The surface this binder covers is a patch of β-strands and neighbouring loops on the molybdopterin synthase sulfur carrier subunit from Pseudomonadota, with aromatic, aliphatic and polar side chains. A 75-residue minibinder met it with three strands of its own, and each candidate below was ranked against the best design so far. All structures and binding changes came from computational prediction, and none were measured at the bench.

Target sequence: MITLLYFARLREALGTGQEQLAQPASVNTLGALRAHLAQRGGAWAKEMAEGRNLRAAVNQTVATADTPVSDGDEVAFFPPVTGG

Starting binder sequence: MKRYKVEVLAEDLFVRDGKPFAFFAFEMTSDDGEVIAPMRIMPVDPVAPKYRDKYKREALRAVLREFGIKHVELQ

Backbone model:
């Protein structure tokens, strides 16, 4: 299971701050994970779309799309702080 | 020693399972280009916007201690 965390306006938009995901066989990087979540449609597709300015962390370190994700990992998604 | 410039990338105050928490993500860049980008979730009391800066400083202090960083410039 991967633990997914959502913060700030993303948490509000998705209507949840936390979930557990059984890792799909085709999802091995942070970028693939984000794309997988976007395929859910609705708010997920809107907020997770490739063009949206969204940051993520894997196991308490801010990470990039190429960062590997594995069973037991904690992955957080959050929008960046905008100038105010 | 090395000096780090610290930027706050993201922040949130939230409640999970009836307990209040704060979330912060930082990017710490040293003068020689080293980047450390920690994210932390910490319990807080209370969850109120007026304490956000206090909680942020507490989280940053803990991160700096964890990484052994003594010289920082906040952004």
């Amino acid at each position: 299971m991967i633990t997914l965390l959502y913060f700030a306006r993303l948490r509000e938009a998705l209507g949840t701050g936390q979930e557990q995901l059984a890792q799909p066989a085709s999802v091995n990087t942070l970028g693939a994970l984000r794309a997988h979540l976007a395929q859910r449609g609705g708010a997920w597709a809107k907020e997770m779309a490739e063009g949206r300015n969204l940051r993520a962390a894997v196991n308490q370190t801010v990470a990039t799309a190429d960062t590997p994700v594995s069973d037991g990992d904690e992955v957080a998604f959050f929008p960046p702080v905008t100038g105010g | 020693m090395k000096r780090y410039k610290v930027e706050v990338l993201a922040e949130d105050l939230f409640v999970r399972d009836g307990k209040p928490f704060a979330f912060f993500a930082f990017e710490m860049t040293s003068d020689d280009g080293e980047v450390i980008a920690p994210m932390r979730i910490m319990p807080v009391d209370p969850v109120a916007p007026k304490y956000r800066d206090k909680y942020k400083r507490e989280a940053l202090r803990a991160v700096l201690r964890e990484f052994g960083i003594k010289h920082v410039e906040l952004q």

## Candidate 1: A10G

With A10G, the binder was predicted to bind better than the starting design. The alanine, on the binder's first strand, had rested against the target's F78, whereas glycine only grazed F78, P79 and V81. Removing the methyl group may have let the strand settle more comfortably, since the binder's L9 gained contact with the target's R55. The mutation was carried forward.

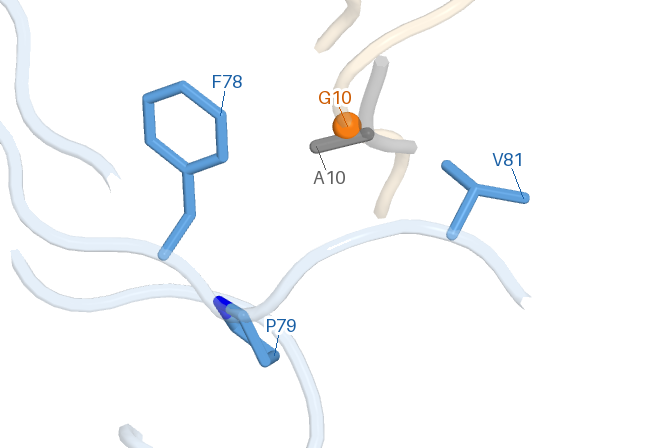
A10G beside the target's F78, P79 and V81, with the old side chain in gray, the new one in orange and target residues in blue. The close-ups each come from a single predicted structure, whose polar contacts are dashed; a bond that most other predictions lack is treated as absent in the text.

## Candidate 2: E11W

E11W weakened the modelled interaction. The first-strand glutamate had leaned on the target's V81, but tryptophan, for all its size, only brushed A8 and V81. The binder's M39 also lost the target's A57, and its R40 traded a hydrogen bond to the backbone of target Q60 for one to the side chain. Glutamate stayed.

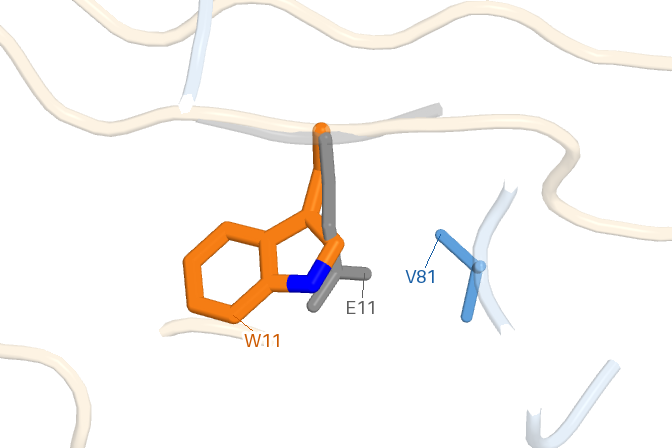
E11W shown with the target's V81.

## Candidate 3: F23K

The F23K candidate was predicted to bind far worse. From the second strand, phenylalanine had nestled against the target's F7 and F78. With lysine, the binder could not be placed reliably, so there were no new contacts to interpret. A flexible, charged side chain is probably a poor partner for those two nonpolar rings.

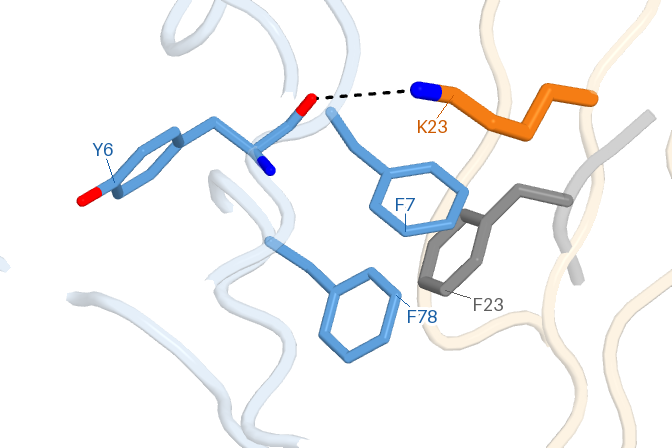
F23K with the target's Y6, F7 and F78.

## Candidate 4: E7D

Predicted binding got worse with E7D, which kept the negative charge but shortened the side chain by one carbon. Neither residue at this first-strand position made lasting contact with the target, so the contacts do not explain the result. Aspartate's generally poorer fit in β-strands is one possible reason.

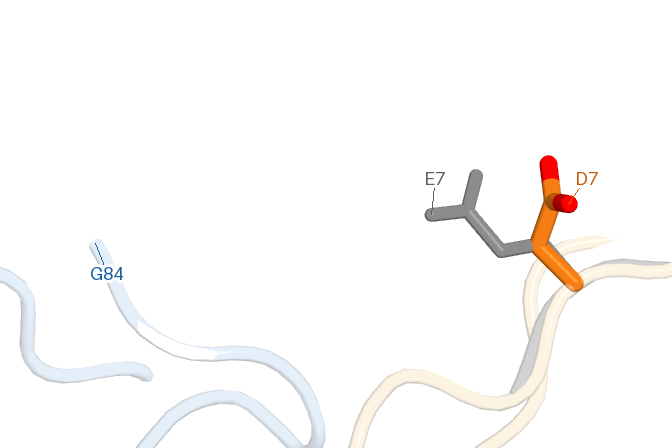
The binder's E7D mutation and the target's G84.

## Candidate 5: L9Y

L9Y made the modelled interaction much weaker. Leucine had lain against the target's R55 and V62. Tyrosine kept R55 and a backbone hydrogen bond with the target's V81, but touched F78 in place of V62, while the binder's R40 lost its bond to the backbone of target Q60. The long, flat ring apparently fitted this spot less well than a branched aliphatic chain.

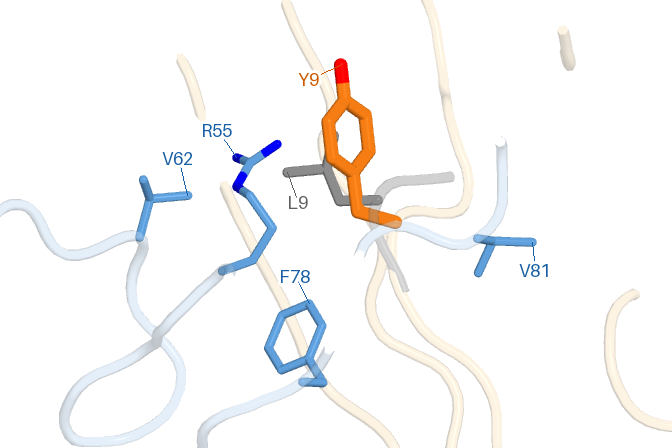
L9Y among the target's R55, V62, F78 and V81.

## Candidate 6: F14L

After F14L, the design was predicted to bind much worse. This first-strand phenylalanine had reached both the target's F7 and its helix residue R11, but leucine reached only F7. An aromatic face can lie against another ring or an arginine's charged group, which may be why a smaller hydrophobic residue fell short.

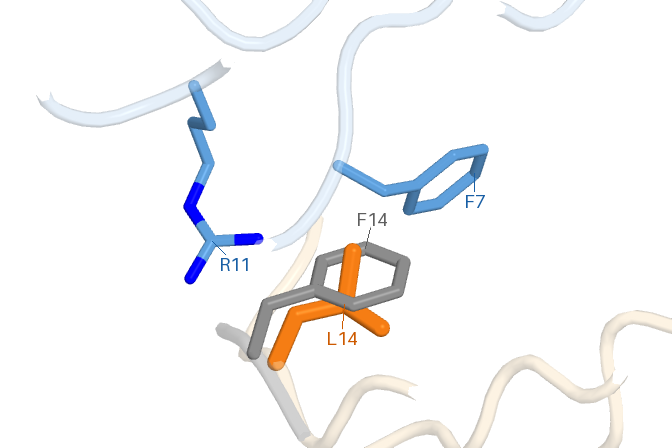
F14L next to the target's F7 and R11.

## Candidate 7: L64A

The modelled interaction got stronger with L64A. This position lay in the binder's helix, where neither leucine nor alanine had any consistent contact with the target. The interface offered no explanation, though an indirect effect through the binder's fold is possible. L64A joined A10G in the best design so far.

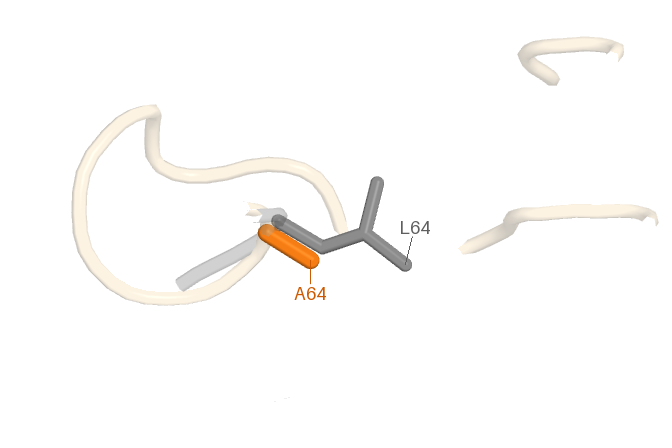
L64A, with no target residue near enough to be drawn.

## Candidate 8: E11L

E11L left predicted binding about the same. Leucine gave up glutamate's closer contact with the target's V81 and only skimmed A8 and V81, much as tryptophan had. This time the rest of the interface held steady, which suggests that loosening the V81 contact need not be costly by itself. The mutation was not kept.

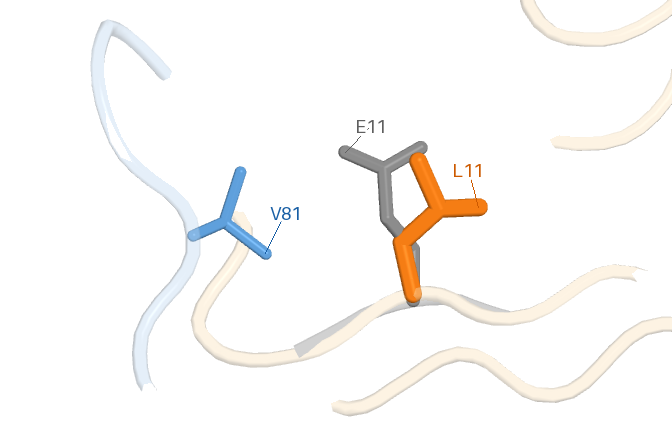
E11L alongside the target's V81.

## Candidate 9: G10M

G10M sharply weakened the modelled interaction. Where glycine had hardly met the target, methionine pressed against A8, F78, P79, P80 and V81, and the binder's neighbouring E11 lost its hold on that valine. Glycine had outranked alanine and now far outranked methionine, so the added contacts probably reflected crowding where the strand needed to lie close.

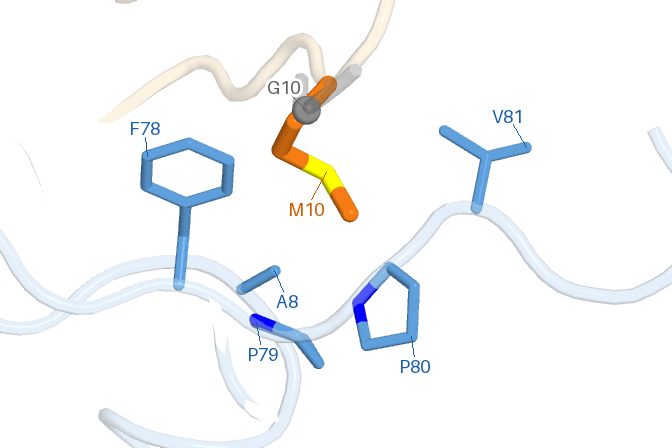
G10M with the target's A8, F78, P79, P80 and V81.

## Candidate 10: D12A

The binder was predicted to bind worse with D12A. On the first strand, aspartate had touched the target's F7 and A8, hydrogen-bonded to the A8 backbone and formed a salt bridge with R11. Alanine kept only a nonpolar contact with A8. The binder's F14 and V15 picked up contacts with the target's R11, but these seemingly could not replace the carboxylate.

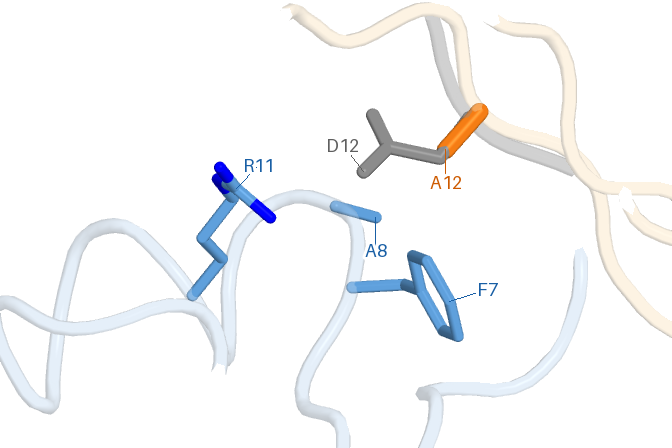
D12A near the target's F7, A8 and R11.

## Candidate 11: L9Q

Predicted binding was far worse for L9Q. Glutamine hydrogen-bonded to the target's R55, but gave up leucine's packing against R55 and V62 and its backbone bond with V81. The binder's R40 again let go of the backbone of target Q60. Tyrosine and glutamine both lost V62, hinting that leucine's hydrophobic fit against that valine mattered.

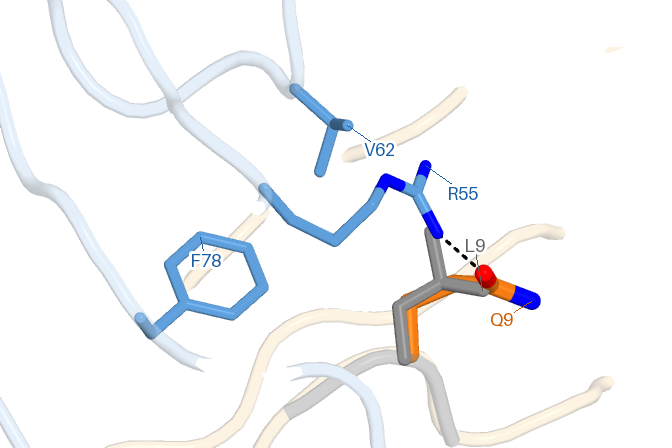
L9Q beside the target's R55, V62 and F78.

## Candidate 12: M39R

M39R gave a weaker modelled interaction. On the third strand, arginine preserved methionine's contacts with the target's A57 and Q60, including the backbone pairing with Q60, and added a hydrogen bond to the N59 backbone and a salt bridge with E74. However, the binder's L9 lost its backbone bond with the target's V81. That loss, or the cost of partly burying a charge, may have outweighed the additions.

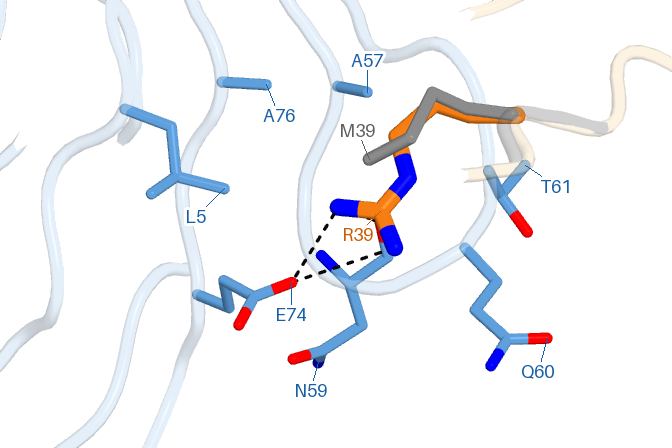
M39R with target residues including A57, N59, Q60 and E74.

## Candidate 13: R16L

With R16L, the modelled interaction was essentially unchanged. In the best design so far, this first-strand arginine made only glancing contact with the target's L5 and Q18, and leucine just brushed Q18. Swapping a charge for a hydrophobic group seemed to matter little at such a lightly engaged position, and arginine was retained.

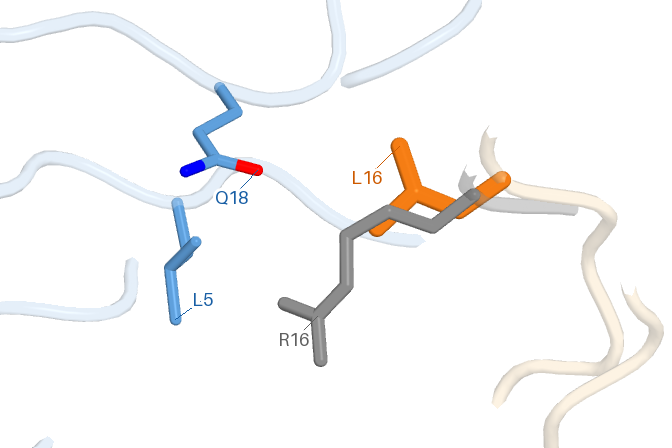
R16L near the target's L5 and Q18.

## Candidate 14: I41P

The I41P variant was predicted to bind far worse. Isoleucine had reached from the third strand to the target's F7, while proline made no stable contact with the target. Proline also lacks a backbone amide hydrogen and restricts the chain's geometry, so it may have distorted the strand as well as uncovering part of the ring.

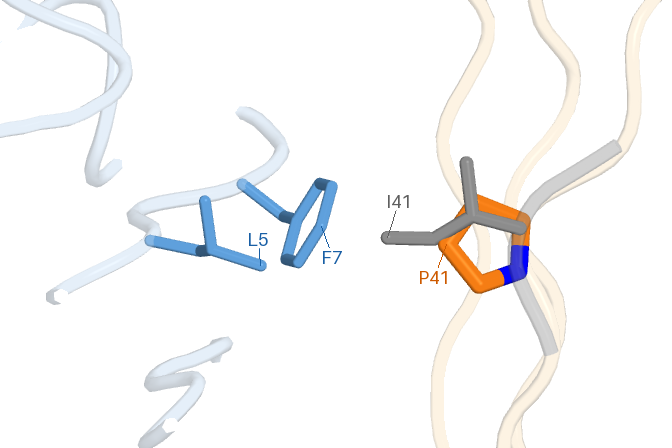
I41P with the target's L5 and F7.

## Candidate 15: E11N

E11N led to worse predicted binding. Asparagine replaced glutamate's packing against the target's V81 with faint contacts to A8 and V81. Leucine had done the same without penalty, so the contacts do not account for the difference. Asparagine may simply have been less suited to a strand.

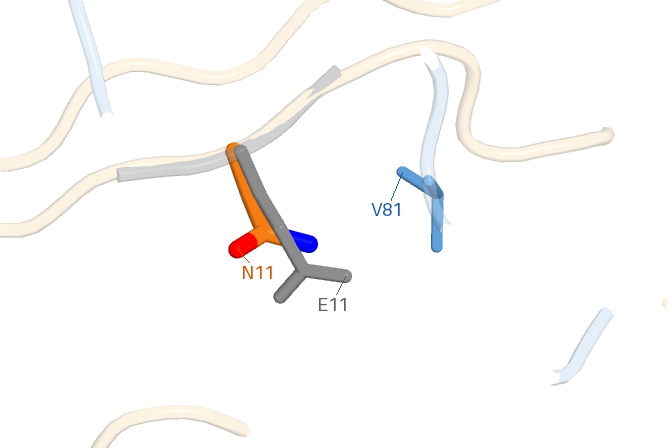
E11N and the target's V81.

## Candidate 16: P38V

P38V strengthened the modelled interaction. The third-strand proline had lightly touched the target's Q60, and valine extended that light touch to T61 and V62. The binder's F14 regained an intermittent contact with the target's R11, and its R40 moved a hydrogen bond from the backbone of target Q60 to the side chain.

Valine is well suited to β-strands, and here it sat between the binder's A37 and M39, which both paired with the target's backbone. It plausibly helped by supporting that pairing. The mutation was kept.

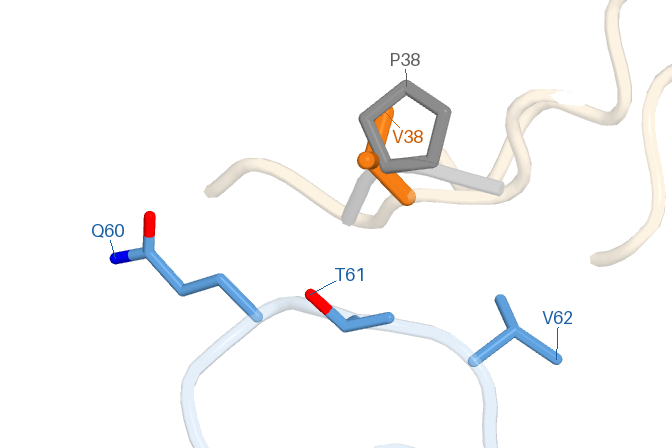
P38V along the target's Q60, T61 and V62.

## Candidate 17: A25Y

The modelled interaction became much weaker with A25Y. Alanine, on the second strand, had sat against the target's F78. Tyrosine touched both F78 and V62, and the binder's M39 gained the target's A76. But the target's V62 lost its contact with binder L9 and its backbone bond with binder A37, while binder E11 came off target V81. The large ring probably wedged the surfaces apart.

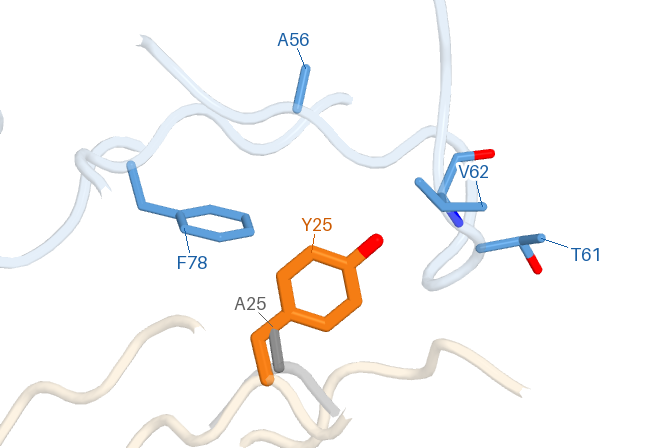
A25Y among the target's A56, T61, V62 and F78.

## What this target wants from a binder

The best design overall was candidate 16, carrying A10G+P38V+L64A. It was predicted to bind far better than the start, with a confidently modelled interface.

Final binder sequence: MKRYKVEVLGEDLFVRDGKPFAFFAFEMTSDDGEVIAVMRIMPVDPVAPKYRDKYKREALRAVAREFGIKHVELQ

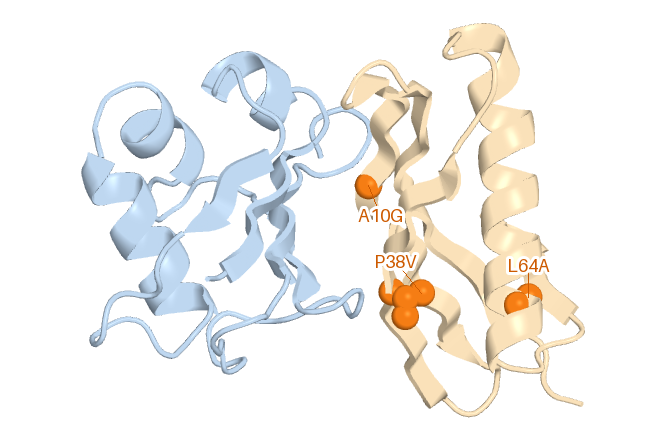
The whole final complex, with the target in pale blue, the binder in pale orange and the side chains that differ from the start as orange spheres.

The predictions favored hydrophobic cover for the target's F7 and F78, supplied by phenylalanines at binder positions 14 and 23 and isoleucine at 41. They also favored leucine at binder position 9, against the target's R55 and V62. Close to the target's F78, small binder residues did best: glycine at 10 and alanine at 25.

Around that core, the preferred design kept its D12 paired with the target's R11 and the backbone of target A8. Its A37 and M39 made backbone hydrogen bonds with the target's V62 and Q60, with a strand-friendly valine between them. Binder positions 11 and 16 tolerated leucine, although 11 fared worse with tryptophan or asparagine. Away from the contacts, glutamate at binder position 7 and alanine at 64 were preferred for reasons that remained unclear.

The predictions argued against bulk at binder positions 10 and 25, positive charge at 23 and 39, tyrosine or glutamine at 9, and proline in the third strand. Extra contacts alone were a poor guide, since G10M, M39R and A25Y each added some and were all predicted to bind worse.